Antibody side chains against a Peribacillus thioredoxin family protein

The target, a thioredoxin family protein from Peribacillus, possibly one domain of it: MSIHSFSLEQLQQNILDNEIYGIYIYTPICGTCQVASKMLTVVESMLHELKVERIDLNFLPDLANHYKIESVPCFLLFENGTLKERIYAFQSVPDLYTKLNR

The starting antibody Fv: VH: QVHLQQSGAELMKPGASVKISCKATGYTFTSYFIEWVKQRPGHGLEWLGEISPRSGRTHYNEKFKGKATFTTDTSSNTAYMQLSSLTSEDSAVYYCSRDDADRGMAYWGQGTSVTVSS VL: DIVMTQATPSIPVTPGESVSISCRSNKSLLDILRGNRLYWFLQRPGQSPRLLIFRASNRFSGVPDRFSGSGSGTAFTLRISRVEAADVGIYFCLQQSWGSATFGAGTKLELK

Here is the predicted structure of the unmutated complex.
């Protein structure tokens, strides 16, 4: 059993189990990913219904093909089991909050 | 609210080129791929390929590589498809559609008829 | 390459009947994260295709519940209960993934 295969099944279940769900996709060598992650942490503290999984794309490369992920950082917003938006622009905490406040 | 408005019908001569537009409104243009689809009378639907307005990344159906070229203009929220070296086999209705992620091709333009006179 | 087959090119139907339209793929369309990457469309004469069913079994917004999709992997069915005159047209199945999409040849539904 592949670690990546197991992780994909867990992500699928989480997407289905939550009315709103986020997947934050990064790599360790991505210079802007650290700042984007810190902004996301602040927004998460304000949106208690939003559950977020942070994924290093190197450990789940198939995610890029499944969701047409073109670059990192990327936030995938799911509502009721359906991918609704890919967010690549992490401009400010207020901007991100507005995008994620569902 | 999501709307894709395509340019009008084209009557073209063999060997010419034509450029079809698809203007998007009602959503964030850079968040979704645009798909292009061909339909000849009496034939089914053929996927021509797709483009990301965010990155300009394209994927072409191998059958139409070299025939069709996709571009976008994010300042006008418009996708374009150019058809080159037109022949009678290019006479068809061409559609743009927004790839709605899990929901697929949920929103379609009205179609653009291209007629290549013999 | 993924090949989509709709074996029946035309189905005559009487209003009020139920009908099933088949679609087969030469390769499994089941994706671990996205489920079955299979879609159903109706195209009425002179109109753009209209999405009916996404991911094999989910009705798109505004689609009546008399339309239902079923199947998994390589074999899929669109069922229309209590067919109405407005249901006349060509029904296409589609497989779609990043960088790849293939329509079936279509099944025409005609009033008898």
């Amino acid at each position: 059993m592949s670690i990546h295969s197991f992780s994909l099944e867990q992500l699928q279940q989480n997407i289905l189990d939550n009315e709103i769900y986020g997947i934050y996709i990064y790599t360790p060598i991505c210079g802007t990913c650290q700042v984007a992650s810190k902004m996301l942490t602040v927004v998460e503290s304000m949106l208690h219904e939003l559950k977020v999984e942070r994924i290093d794309l190197n450990f789940l490369p198939d995610l890029a093909n499944h969701y047409k992920i073109e670059s990192v950082p990327c936030f995938l917003l799911f509502e009721n089991g359906t991918l609704k938006e890919r967010i690549y622009a992490f401009q400010s905490v207020p901007d991100l909050y507005t995008k994620l406040n569902r | 609210q999501v709307h894709l408005q395509q340019s009008g019908a084209e009557l073209m001569k063999p060997g010419a080129s034509v450029k079809i537009s698809c203007k998007a409104t009602g959503y964030t243009f850079t968040s979704y791929f645009i798909e292009w689809v061909k339909q000849r009378p009496g034939h089914g639907l053929e996927w021509l390929g797709e483009i990301s307005p965010r990155s300009g990344r394209t994927h072409y159906n191998e059958k139409f590589k070299g025939k069709a070229t996709f571009t976008t203009d994010t300042s006008s929220n418009t996708a374009y498809m150019q058809l080159s070296s037109l022949t009678s086999e290019d006479s068809a209705v061409y559609y743009c559609s927004r790839d709605d992620a899990d929901r697929g091709m949920a929103y379609w333009g009205q179609g653009t008829s291209v007629t290549v006179s013999s | 390459d993924i090949v989509m087959t709709q074996a029946t090119p035309s189905i005559p139907v009487t209003p009020g009947e139920s009908v099933s339209i088949s679609c087969r793929s030469n390769k499994s369309l089941l994706d671990i994260l996205r489920g079955n990457r299979l879609y159903w469309f109706l195209q009425r004469p002179g109109q753009s295709p209209r999405l009916l069913i996404f991911r094999a079994s989910n009705r798109f917004s505004g689609v009546p519940d008399r339309f239902s999709g079923s199947g998994s992997g390589t074999a899929f069915t669109l069922r229309i209960s209590r067919v109405e005159a407005a249901d006349v047209g060509i029904y296409f199945c589609l497989q779609q993934s990043w960088g790849s999409a293939t329509f079936g040849a279509g099944t025409k539904l005609e009033l008898k």

The site spanned helical residues around Leu8, Gln12, His66 and Tyr67, a loop bearing Lys68 and Glu70, and a strand running through Thr82 to Arg86. Here, antibody residues carry HC or LC for heavy or light chain and are numbered sequentially along each; unprefixed residues belong to the target.

All structures and binding outcomes were computed, and none was measured. Each candidate was built on, and compared with, the working design, meaning the best one so far.

The first candidate, HC Phe33→Lys + HC Arg103→Gln + LC Arg55→His, was a far poorer predicted binder. It could not be placed reliably on the target. HC Phe33 had rested against Lys68 and Glu70, and a lysine there might repel Lys68, though the replacements were not tested separately.

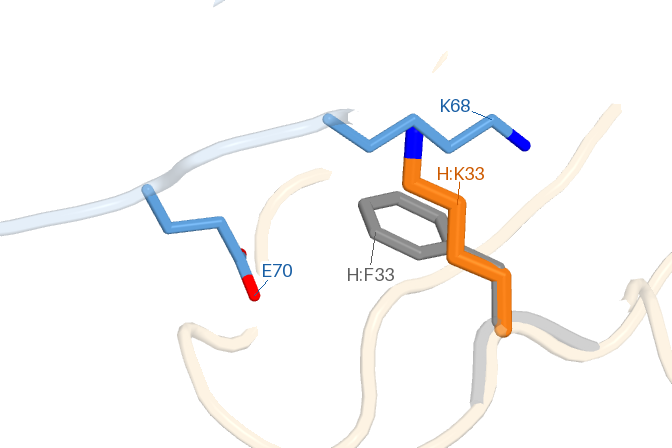
HC Phe33→Lys laid onto the earlier pose, with the old side chain gray, the new one orange, and target Lys68 and Glu70 blue. Each close-up shows one of several predicted models, with close polar atoms joined by dashes; the discussion ignores those that don't recur across predictions.

HC Ala101→Val was predicted to be advantageous. Alanine had touched Leu83, and valine reached Tyr67 as well. The branched side chain probably filled this hydrophobic spot better, outweighing the loss of a hydrogen bond from HC Tyr32 to the Lys84 backbone. This became the working design.

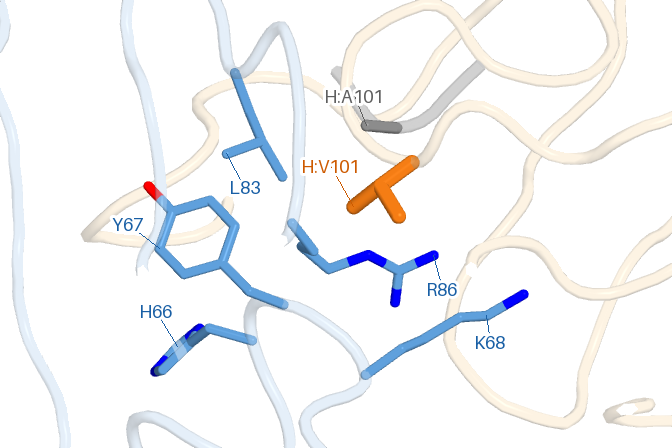
HC Ala101→Val near Tyr67, Lys68 and Leu83.

With LC Arg34→Phe + LC Gly35→Asn, the modelled interaction got stronger. Arginine had lain against His66 and Tyr67, whereas phenylalanine settled on Leu8, Glu9 and Gln12. The asparagine hydrogen-bonded to Gln12, where glycine had made no steady contact. Either could have helped, and both were carried forward.

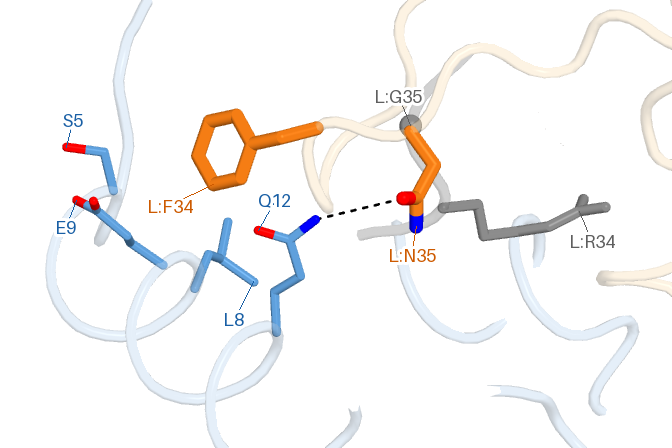
LC Arg34→Phe + LC Gly35→Asn near Leu8, Glu9 and Gln12, with the old binder laid onto the new pose.

HC Val101→Ala + LC Phe34→Leu came out far behind in the prediction. Alanine kept Leu83 but gave up Tyr67 and Lys68, while leucine found no lasting partner. Shrinking both side chains apparently left too little nonpolar surface against the target.

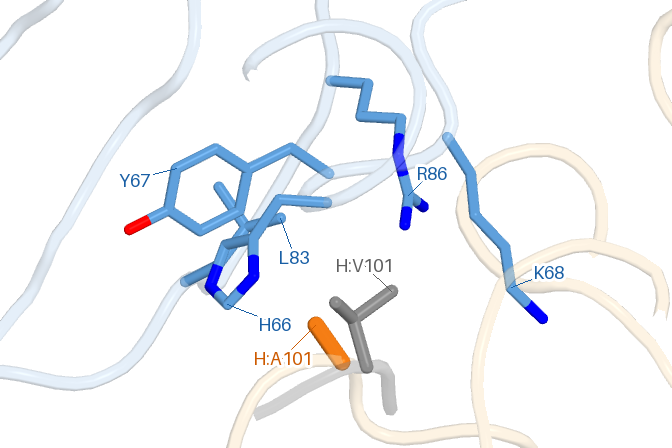
HC Val101→Ala beside Tyr67, Lys68 and Leu83.

HC Ser55→Ala + HC Arg103→Phe scored below the working design. Alanine lacked the hydroxyl that had bonded to Glu70, and phenylalanine leaned on Thr82 where arginine had made a hydrogen bond. Either polar loss could explain the decline.

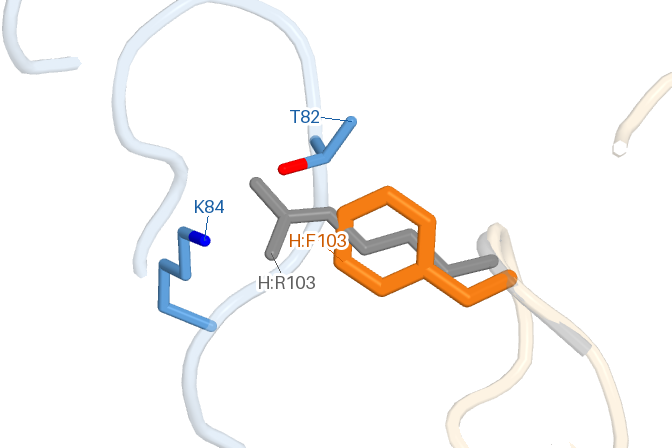
HC Arg103→Phe near Thr82 and Lys84.

HC Ser31→Glu + HC Val101→Ile was predicted to be tolerated, with essentially no change. Isoleucine kept valine's partners and added Arg86. Glutamate preserved the backbone hydrogen bond to Arg86 but brought its charge near Glu85. Extra packing and repulsion may have cancelled, and the working design stayed.

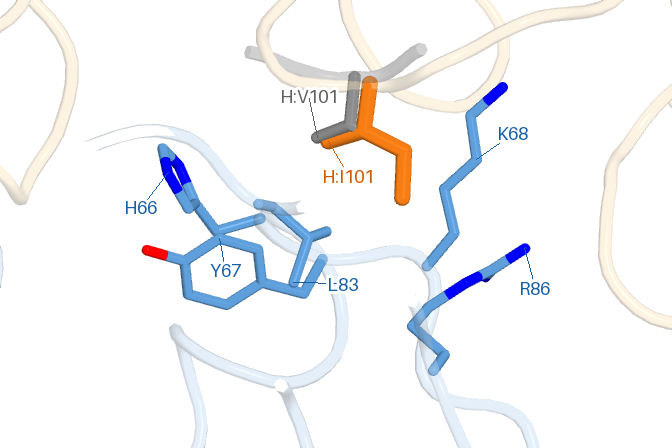
HC Val101→Ile among Tyr67, Lys68, Leu83 and Arg86.

HC Arg103→Thr + LC Asp31→Asn made the modelled interaction much weaker. The short threonine only grazed Thr82, losing arginine's hydrogen bond, and asparagine let go of His66. Neighbouring LC Ile32 also left Asp62 and Leu63, suggesting that the light-chain loop had loosened.

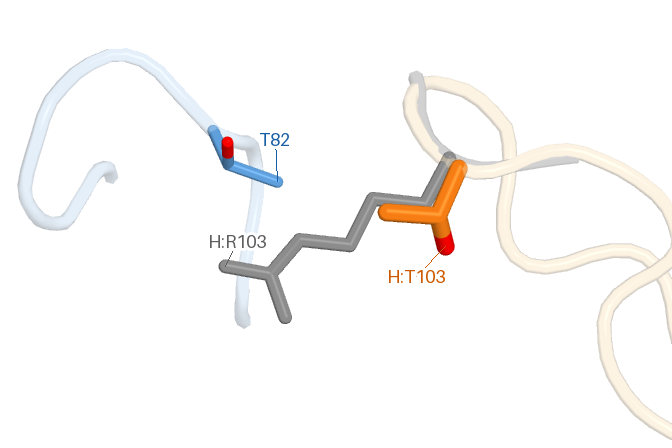
HC Arg103→Thr beside Thr82.

HC Asp102→Asn + LC Leu30→Tyr was predicted to be very damaging. Asparagine retained the hydrogen bond to the Leu83 backbone but no longer rested on Thr82. Neither residue at LC 30 made steady contact, so these changes only partly explained the size of the drop.

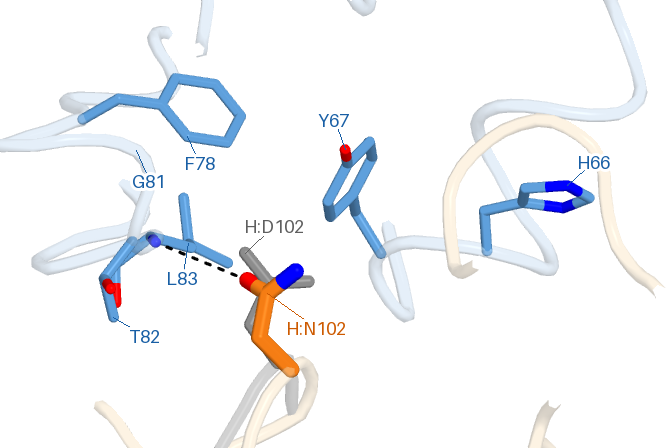
HC Asp102→Asn near Thr82 and Leu83.

HC Glu35→Leu + HC Asp99→Tyr + LC Leu33→Val scored far below the working design. No dependable pose emerged. Both acids had formed salt bridges with Lys68, and uncharged residues would leave its positive charge poorly compensated. LC Leu33, which had contacted Leu8 and Tyr67, was shortened too, so the cause remained uncertain.

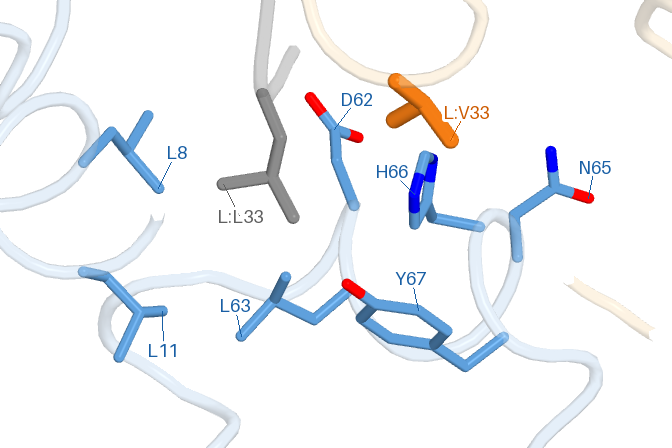
LC Leu33→Val laid onto the earlier pose, near Leu8, His66 and Tyr67.

HC Ser31→Gly + HC Phe33→Trp + LC Ile32→Leu gave a better predicted binder. Glycine kept the backbone bond to Arg86, which needs no side chain. Tryptophan offered a broader ring to Lys68 and Glu70, and leucine added Leu8 to isoleucine's contacts with Asp62, Leu63 and His66. Closer packing was a plausible reason, though no one replacement could be credited. All three entered the working design.

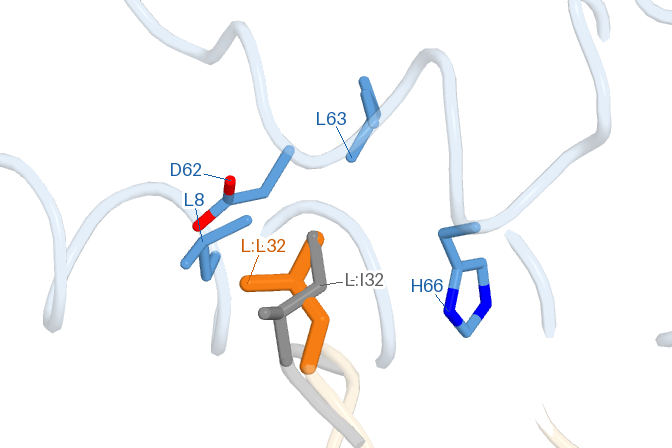
LC Ile32→Leu among Leu8, Asp62, Leu63 and His66.

HC Tyr32→Asp came out well behind in the prediction. Tyrosine, again hydrogen-bonded to the Lys84 backbone in the working design, gave way to a salt bridge with Arg86, and light-chain contacts with Gly81 and Thr82 disappeared. The new charge pair seemingly could not replace the ring's bulk and reach.

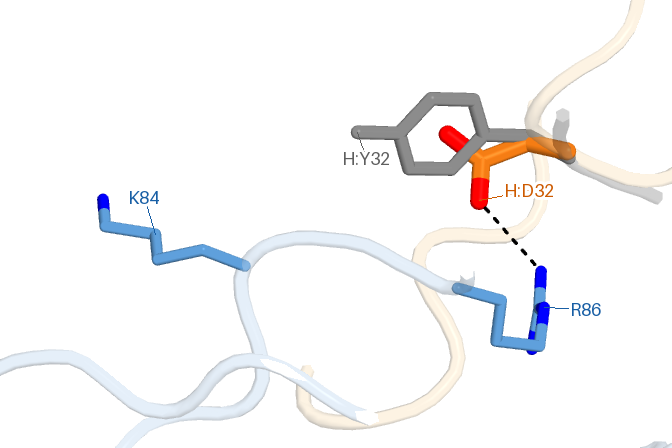
HC Tyr32→Asp near Lys84 and Arg86.

With LC Leu33→Val + LC Arg55→Thr, the modelled interaction got far weaker. Valine touched His66 in place of Leu8, Gln12 and Tyr67, and threonine lost arginine's hydrogen bond to the Gly81 backbone. Both were probably too short for their former partners.

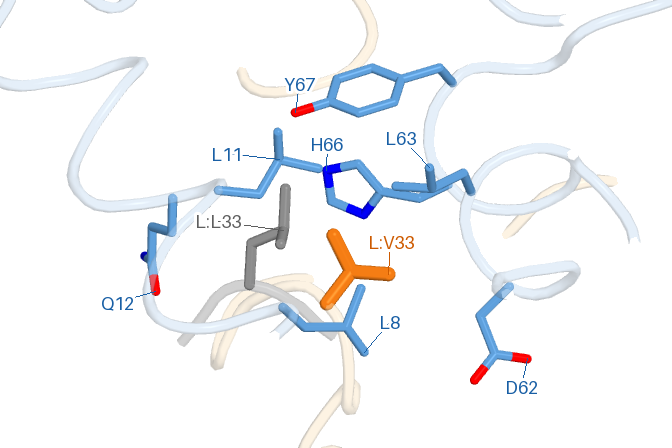
LC Leu33→Val near Leu8, Gln12, His66 and Tyr67.

HC Gly31→Ser + HC Asp102→Asn + LC Phe34→Leu was a much poorer predicted binder. Serine scarcely met Arg86, asparagine stayed on Thr82 but lost the Leu83 backbone bond, and leucine held Glu9 without Leu8. The cost may have been spread across these places.

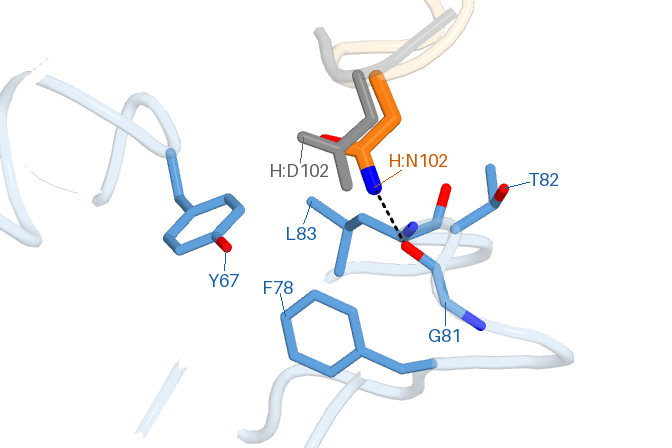
HC Asp102→Asn beside Thr82 and Leu83.

LC Leu33→Tyr was predicted to be strongly damaging. Tyrosine kept Leu8 but traded Gln12 and Tyr67 for Asp62, and HC Val101 lost Lys68. Taken with the valine candidates, this suggested a space suited to leucine's size and shape.

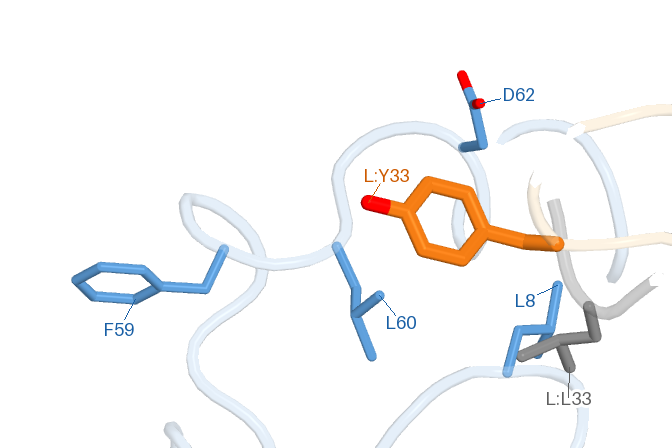
LC Leu33→Tyr near Leu8 and Asp62, with the old binder laid onto the new pose.

HC Glu50→Tyr + HC Ser55→His + HC Asp102→Tyr fell far behind in the prediction. Its position on the target was unresolved. The old residues had supplied a salt bridge to Lys68 and hydrogen bonds to Glu70 and the Leu83 backbone, all of which bulky rings could plausibly disrupt.

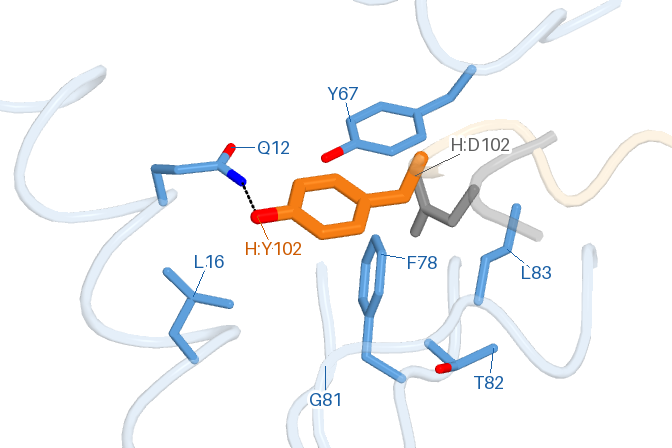
HC Asp102→Tyr near Tyr67, Thr82 and Leu83.

HC Asp102→Asn + LC Trp98→Pro scored well below the working design. Asparagine kept the Leu83 bond but left Thr82, while proline retained Asn65 without tryptophan's contact with Lys68. Every candidate with this asparagine had fared badly, hinting that the charge mattered, but it never came alone.

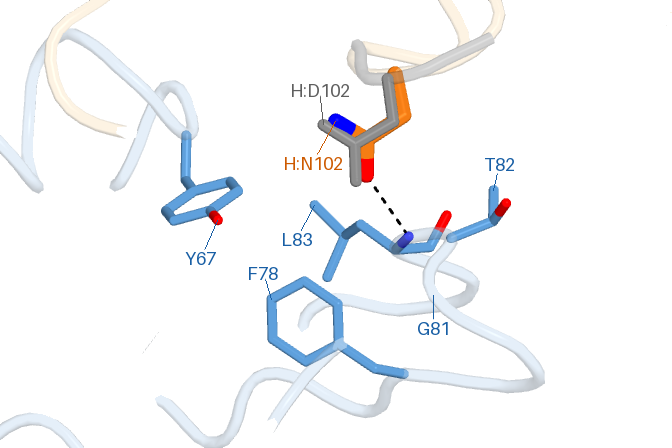
HC Asp102→Asn near Gly81, Thr82 and Leu83.

HC Arg54→Ser + HC Val101→Tyr greatly weakened the modelled interaction. No trustworthy complex was obtained. Arginine had lain along Glu70 and Tyr88 and hydrogen-bonded to Ser71, a span serine could hardly cover. Tyrosine may also have overfilled the spot that accommodated valine and isoleucine.

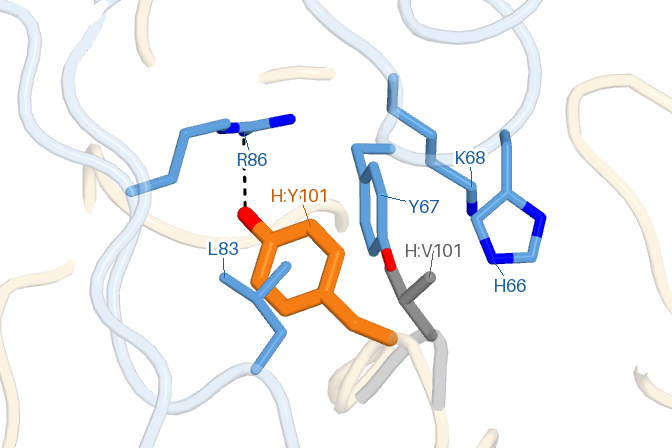
HC Val101→Tyr among Tyr67, Lys68 and Leu83.

The best design overall carried HC Ser31→Gly + HC Phe33→Trp + HC Ala101→Val + LC Ile32→Leu + LC Arg34→Phe + LC Gly35→Asn. It was a far better predicted binder than the start, with a confidently modelled interface.

Its sequence: VH: QVHLQQSGAELMKPGASVKISCKATGYTFTGYWIEWVKQRPGHGLEWLGEISPRSGRTHYNEKFKGKATFTTDTSSNTAYMQLSSLTSEDSAVYYCSRDDVDRGMAYWGQGTSVTVSS VL: DIVMTQATPSIPVTPGESVSISCRSNKSLLDLLFNNRLYWFLQRPGQSPRLLIFRASNRFSGVPDRFSGSGSGTAFTLRISRVEAADVGIYFCLQQSWGSATFGAGTKLELK

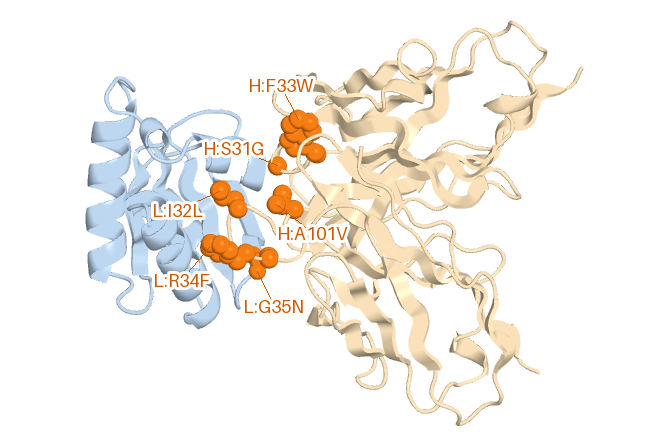
The final complex, with the target pale blue, the binder pale orange, and side chains that differ from the start as orange spheres.

For this target, the predictions favored surrounding Lys68 with acids, at HC Glu35, HC Glu50 and HC Asp99, and with aromatic rings, at HC Trp33 and LC Trp98. Around Glu70 they favored the small hydroxyls of HC Ser52 and HC Ser55 and the long HC Arg54. Along the strand, HC Tyr32, HC Asp102 and LC Arg55 supplied hydrogen bonds to the target's backbone, with HC Arg103 beside Thr82. Many of these preferences rested on combined replacements and remained inferences.

The predictions also favored well-fitted hydrophobic side chains: valine, or perhaps isoleucine, at HC 101 against Tyr67 and Leu83, and LC Leu32, LC Leu33 and LC Phe34 around Leu8. They argued against removing the acids near Lys68, shortening the interface arginines, trading HC Tyr32 for aspartate, and putting either a smaller residue or a bulky ring at LC 33.